Scientist: The target is the short chain dehydrogenase andC, from Helotiales: MSFSYHNSNTILPQRTIDPAGFGKVAIITGCASGVGLATTQLFLAHNYEVTGVDMHDIDYAKIDERDQGRFHFHKGDLVEPGECDEVVRICVAKYGRQKIDVLANIAGILDAYAAADVFTDREWERVLMVNLTVPTRMMRAVLPFMKANGGSIVNVASKAAVSGAAAGVAYTASKHGLVSAVFIKVM

The starting design is a 69-residue minibinder: MKPLSDETLEKMAKKLKDKGFDVEASNGDEPSLIIVDSSDPEKALLNVIEAIIKDTEPPGSLLIIEIIV

A model of the two together, with the target as the first chain:
């Protein structure tokens, strides 16, 4: 079964009234569960307007009622062609601004912990698509909206991808590829 | 787009280091880059988000943060 990147701690971040987040826009991938849901709650607690995307439904009971007016959920699979561009288009249209302040690339999947000699091509392709190609496409899609105002991109990889011989080859490769993609742009 | 000033990048990195994270920060033409190594992804994300909110420079700066957990 897939590893859930879920923090079992159910204590939500303390809501703050911080005017620095007002008028700011964030896109969070993998928002329906785990670290992505916690990230969504954190940005809303800092008064950001948040567009969340996940292929699974989100449980709105986990979003504070006072924050729901600043939250838009898009159900979709970012692997599908054009979907990353569509999420960004929807976000920009929803908030009436030509800027995105934060992209959090949280969505990811674990492999089946297949060692280098037994992994399948299908698993390899799926893991690289979700963990490397999708966040790279998301970065490409948001960067035009960060040119004038700047912005921040947060990328997260799972620690499980770097552990021992049980760690999957595809997972490890996807993490290194994402860091390399950022450096290539700088160079 | 432009990177953060060296002063701003160093200040953000120091705040994260003071919170106990293993942090590498580098600046070039762009983007500014912070790499954070943490065993607690939720805590790392919270501190990174607060740094973005509190230390973001004027428009035109691009920051990328890689969190390894």

Where do they meet?

Colleague: The binder's third strand pairs with the target strand running from Gly151 to Ala157. Its second helix lies against target Val35, Thr39, Leu42, Phe43 and Val154, a largely nonpolar surface. Every structure and binding effect here is computed, not measured. Each trial starts from the baseline, the best design so far, and only improvements carry forward.

Scientist: Is the p.Leu63Phe plus p.Ile68Leu variant stronger, weaker or unchanged?

Colleague: Predicted weaker. Binder Phe63 keeps its backbone hydrogen bonds and adds contact with target Ser152, while binder residue 68 moves from target Lys175 to Ser158 and Lys159. Either strand replacement could be responsible.

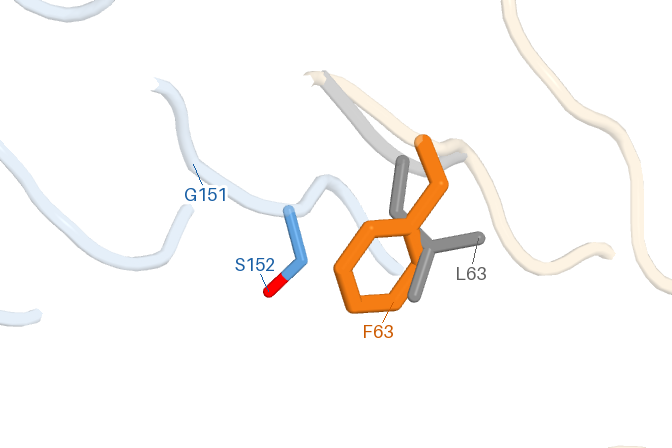
Binder p.Leu63Phe beside target Gly151 and Ser152, with the old side chain gray, the new one orange and target residues blue. These views use one predicted model apiece and draw its polar contacts as dashes; the text follows the consensus of the predictions, so the two can differ.

Scientist: I need something at least as good as the baseline. Does p.Val48Pro with p.Leu63His clear that bar?

Colleague: No, it is predicted to fall far short. Binder His63 preserves the strand pairing, but Pro48 loses target Val154. Proline lacks a backbone amide hydrogen, so it may disrupt the helix.

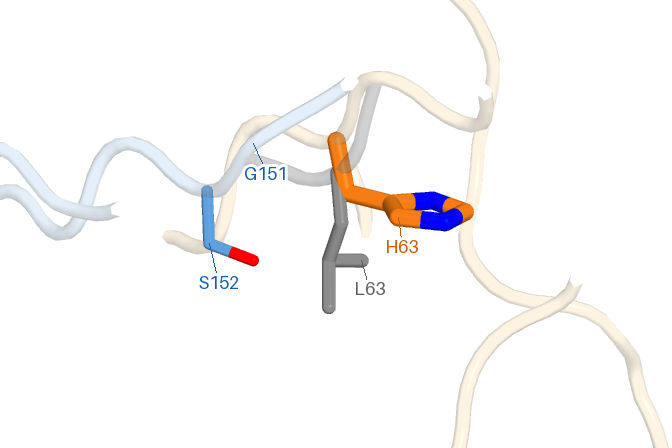
Binder p.Leu63His beside target Gly151 and Ser152.

Scientist: Would p.Thr56Met with p.Ile65Val be a step backward?

Colleague: No, a predicted step forward, and both enter the baseline. Binder Val65 keeps its backbone bonds to target Ile153 and Asn155 and gains contact with Val154, so this smaller, strand-friendly side chain may fit better. Binder loop residue 56, previously without a stable contact, now grazes target Gly151 and Ser152. Either could contribute.

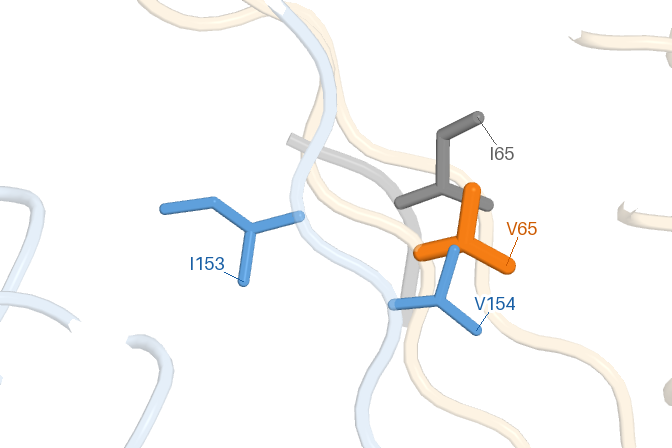
Binder p.Ile65Val beside target Ile153 and Val154.

Scientist: How would you sort p.Met56Trp with p.Leu63Ile: stronger, weaker or no change?

Colleague: Much weaker, by prediction. Bulky Trp56 loses methionine's light contacts, and although Ile63 stays paired, binder Ile67 comes away from target Val154 and Val156. The strand may sit less snugly.

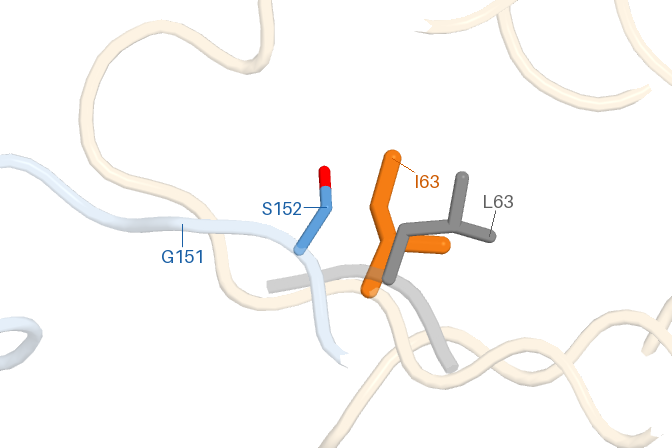
Binder p.Leu63Ile beside target Gly151 and Ser152.

Scientist: Does p.Glu42Asp with p.Glu50Asp at least equal the baseline?

Colleague: Yes, it roughly matches in the prediction, so the baseline stays. Both helix side chains shorten but remain acidic. Binder Asp42 retains target Val35 while losing the hydrogen bond to Tyr5, suggesting that bond is dispensable. Binder residue 50 makes only glancing contact either way.

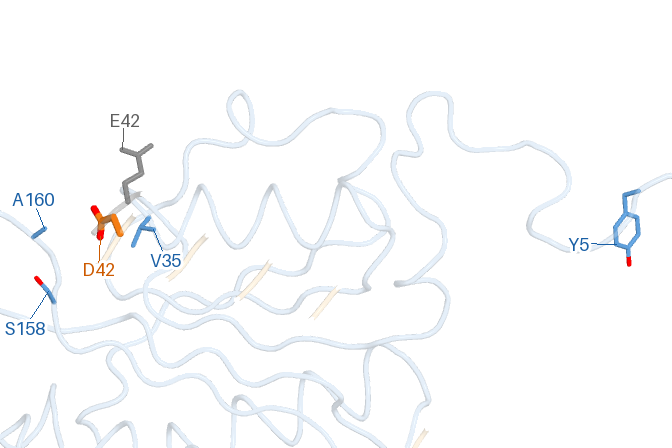
Binder p.Glu42Asp beside target Tyr5 and Val35.

Scientist: Would p.Pro41Ala with p.Glu57Asn set the binder back?

Colleague: No, predicted binding improves, and both are kept. Binder Glu57 had no lasting contact, whereas Asn57 rests against target Ala20 and hydrogen-bonds to its backbone and to Lys24. An amide can both donate and accept, which may suit this spot. Binder Ala41 newly brushes target Val35, so the credit cannot be separated.

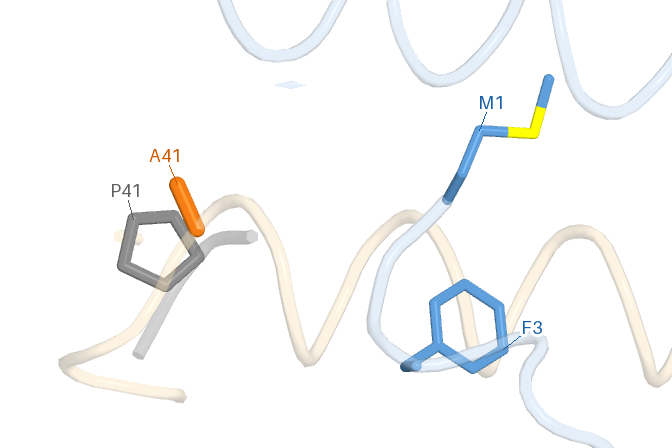
Binder p.Pro41Ala with target Met1 and Phe3.

Scientist: Stronger, weaker or no change for p.Leu45Thr with p.Ser61Thr?

Colleague: Essentially no predicted change, and neither is kept. Binder Thr45 holds target Val35 but loses Ile106, while binder Ile49 gains target Val154, perhaps compensating. In the loop, Thr61 preserves the backbone bond to target Gly151.

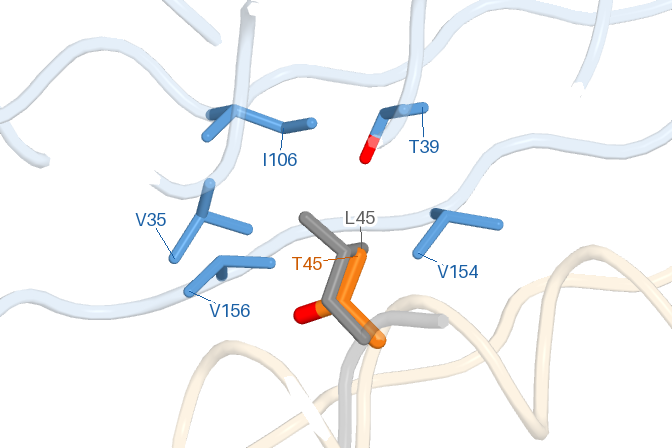
Binder p.Leu45Thr among target Val35, Ile106 and Val154.

Scientist: Does p.Ser61Thr with p.Leu62Pro clear the bar?

Colleague: No, its predicted binding falls far below. Binder Pro62 keeps target Leu143 and adds Met146, but binder residues 60 and 61 lose their backbone bonds to target Asn149 and Gly151. Since Thr61 kept its bond in the previous trial, proline distorting the strand's entrance is the likelier cause.

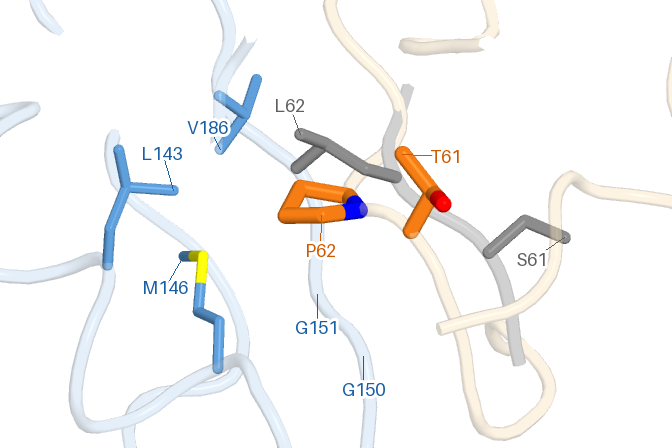
Binder p.Leu62Pro and p.Ser61Thr beside target Leu143, Met146 and Gly151.

Scientist: Is p.Ser61Asp with p.Leu62Met a step backward?

Colleague: Yes, modelled binding worsens greatly. Binder Asp61 retains its backbone bond, while Met62 trades target Leu143 for Met146, Gly151 and Ile153. The binder helix also loses target Ile106, Val154 and Ser152, which may outweigh the gains.

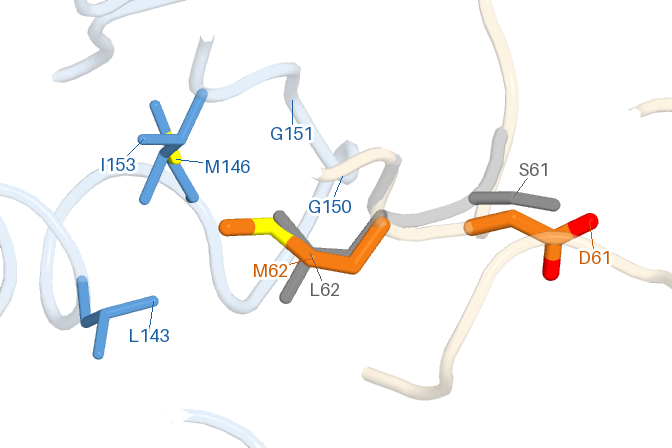
Binder p.Leu62Met and p.Ser61Asp beside target Leu143, Met146 and Ile153.

Scientist: Which bin takes p.Ile53Asn with p.Glu66Ala?

Colleague: Much weaker, as computed. Binder Ile53 sat against target Phe43, His46 and Tyr48. Polar Asn53 hydrogen-bonds to that tyrosine and reaches target Ala20, but leaves the other two rings. Binder Ala66 loses glutamate's hydrogen bond to target Asn155 and its contact with Val179. Both losses plausibly matter.

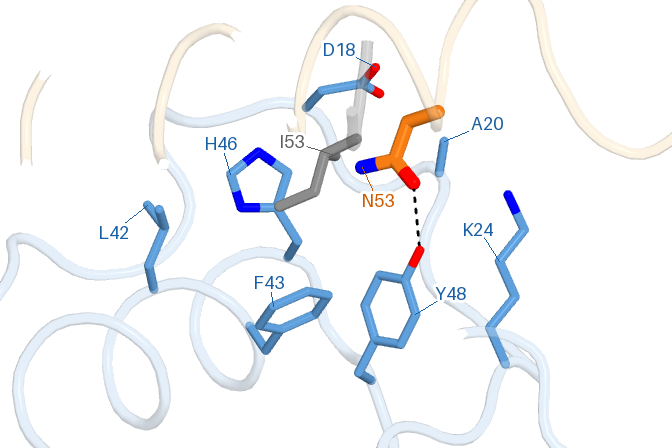
Binder p.Ile53Asn among target Ala20, Phe43, His46 and Tyr48.

Scientist: Is p.Ile67Met with p.Val69Tyr at least as good as the baseline?

Colleague: No, it is predicted to be far worse. The backbone pairing survives, and binder Tyr69 adds contact with target Val156, Ala157 and Ser158. However, binder residues 67 and 48 both lose target Val154. Flexible methionine may fill that space less well than branched isoleucine.

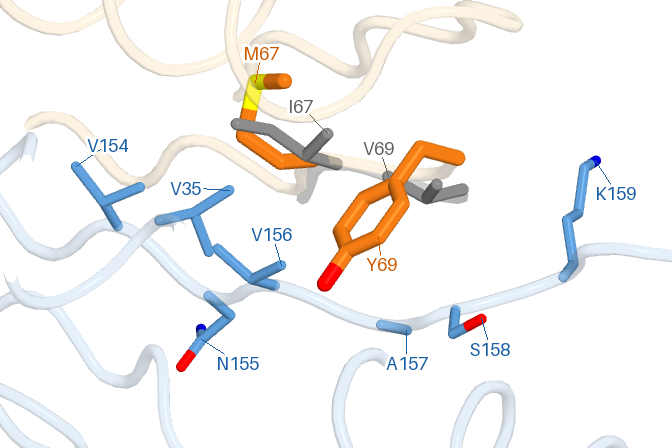
Binder p.Val69Tyr and p.Ile67Met along target Val154 through Lys159.

Scientist: Would p.Glu42Leu with p.Ser61Pro lose ground?

Colleague: Yes, a great deal in the prediction. Binder Leu42 still meets target Val35, but Pro61 loses the backbone bond to target Gly151, while binder Gly60 gains one to target Gly150. Proline may be reshaping the loop.

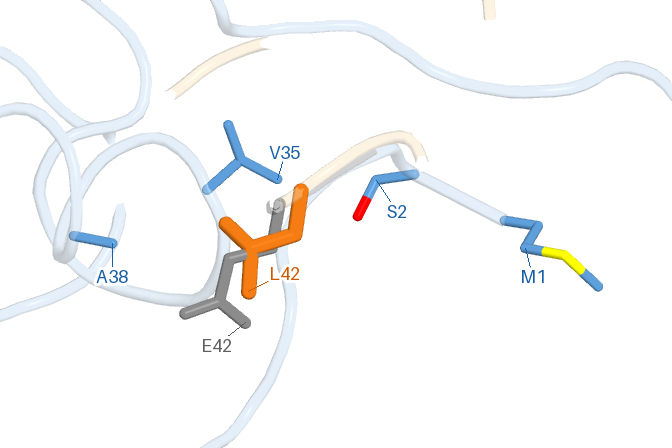
Binder p.Glu42Leu beside target Val35 and Ala38.

Scientist: Is the p.Glu30His plus p.Leu46Phe variant stronger, weaker or the same?

Colleague: Predicted much weaker. Binder residue 30, formerly just grazing target Phe183, now hydrogen-bonds to the backbone of Ala181 and Ile184. Binder Phe46 keeps target Ala38 and adds Leu42. Yet the helix loses target Ile106 and Val154, perhaps displaced by the larger ring.

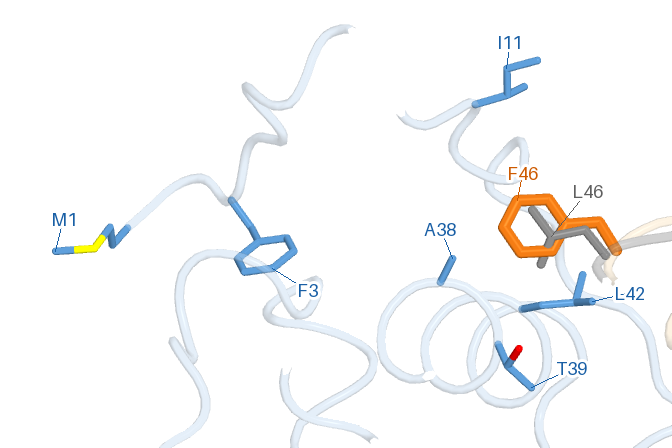
Binder p.Leu46Phe beside target Ala38, Thr39 and Leu42.

Scientist: Does p.Asn47Met with p.Val69Asp meet the bar?

Colleague: No, it is expected to fall short. Binder residue 47 has no stable target contact either way. Binder Asp69 touches target Lys159 but loses the backbone bonds to it and Ala157. Aspartate favors strands less than valine does, so the end may fray.

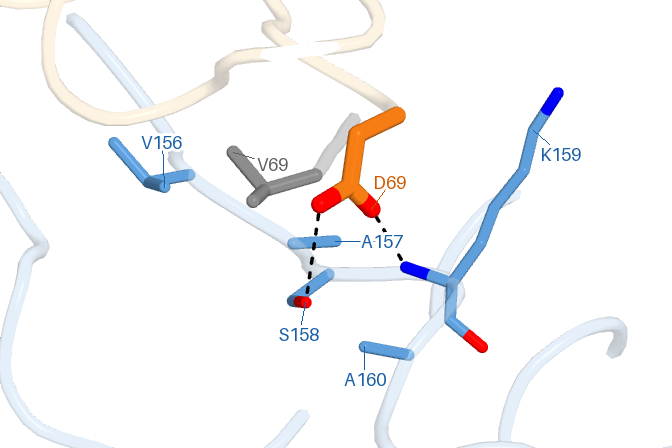
Binder p.Val69Asp beside target Ala157 and Lys159.

Scientist: Would p.Pro59Phe with p.Ser61Val be a step backward?

Colleague: Yes, a large predicted one, and the binder shifts position. Binder residue 59 leaves target Gly150, Val61 bonds to target Ile153 instead of Gly151, and binder Leu63 bonds to target Asn155. The strand pairing appears to slip by two residues.

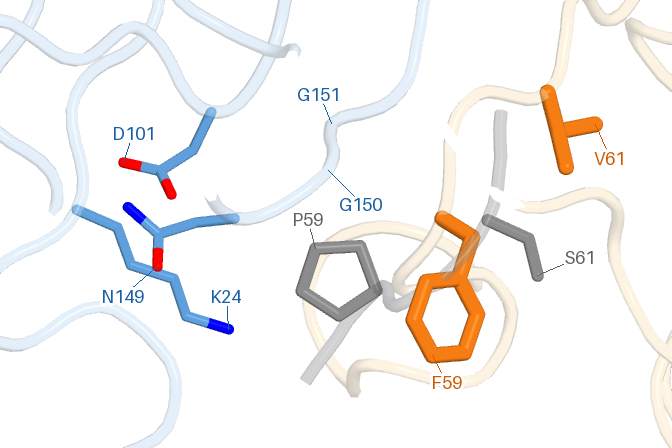
Binder p.Pro59Phe and p.Ser61Val beside target Asn149, Gly150 and Gly151.

Scientist: How does p.Leu46Val with p.Leu63Gln sort?

Colleague: As a weaker predicted binder. Binder Gln63 adds a hydrogen bond to target Ser152, but the shorter Val46 only skims target Ala38, where leucine packed. The helix again loses target Ile106 and Val154, possibly costing more than the bond returns.

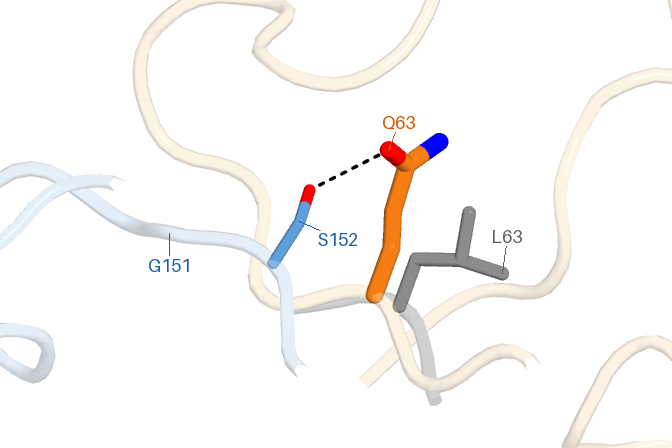
Binder p.Leu63Gln beside target Gly151 and Ser152.

Scientist: Does p.Glu30Gln with p.Leu63Met hold up against the baseline?

Colleague: No, the prediction puts it far behind. Binder Gln30 remains peripheral, and Met63 gains target Ser152 as binder Ile52 loses it. The helix's contacts with target Ile106 and Val154 also disappear, so methionine may be crowding it.

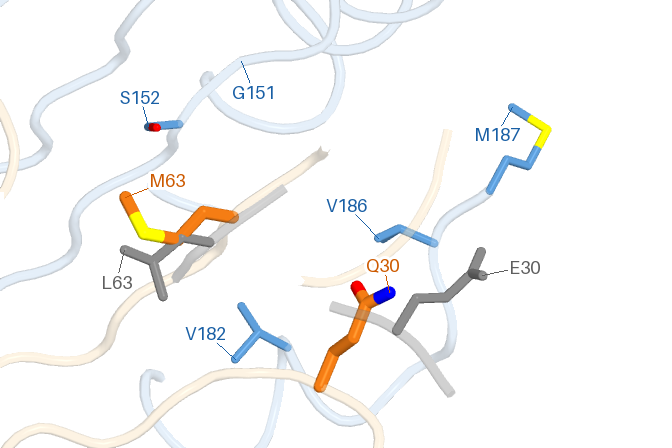
Binder p.Leu63Met and p.Glu30Gln with target Ser152, Val182 and Val186.

Scientist: Is p.Val48Ile with p.Leu63Gln a setback?

Colleague: Yes, modelled binding worsens sharply. Binder Gln63 again bonds to target Ser152, while Ile48 loses target Val154. The same glutamine fared less badly alongside p.Leu46Val, suggesting that binder position 48 has little room for extra bulk.

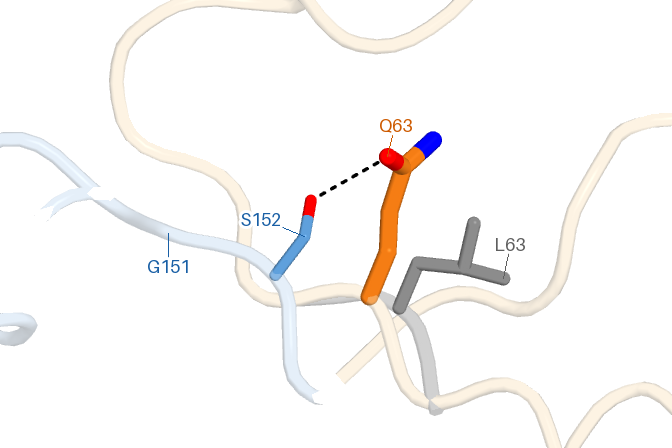
Binder p.Leu63Gln with target Gly151 and Ser152.

Scientist: Which design comes out best overall?

Colleague: The one carrying p.Pro41Ala, p.Thr56Met, p.Glu57Asn and p.Ile65Val. It is predicted to bind far better than the start, with a confidently modelled interface: MKPLSDETLEKMAKKLKDKGFDVEASNGDEPSLIIVDSSDAEKALLNVIEAIIKDMNPPGSLLIVEIIV

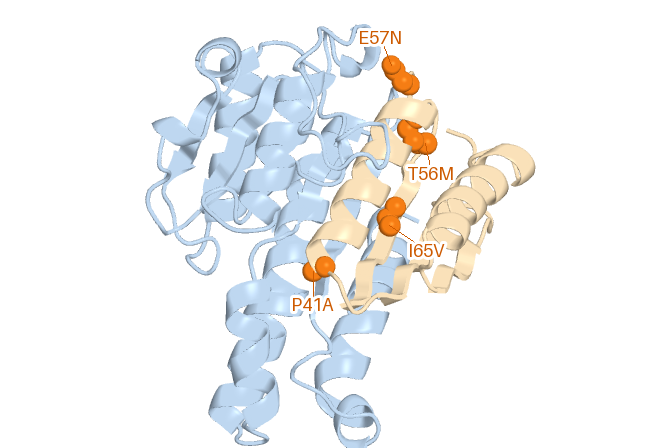
The final complex, with the target pale blue, the binder pale orange and side chains that differ from the start as orange spheres.

Scientist: So what does this target want from a binder?

Colleague: The predictions favor backbone pairing from binder Gly60 to Val69 along target Asn149 to Lys159. That strand does best with leucines at 62 and 63, branched nonpolar Val65, Ile67 and Val69, and Glu66 bonding to target Asn155. On the binder helix, they favor aliphatic side chains: compact Val48 against target Val154, and Ile49 and Ile53 around target Phe43. In the binder loop, they favor an amide at 57 reaching target Ala20 and Lys24, and a small hydroxyl side chain at 61.

They disfavor proline at binder positions 48, 61 and 62, aspartate at 69, and every tested replacement of Leu63, though all came paired with another change. Added contacts repeatedly fail to improve predicted binding when the strand pairing breaks or the helix loses target Val154.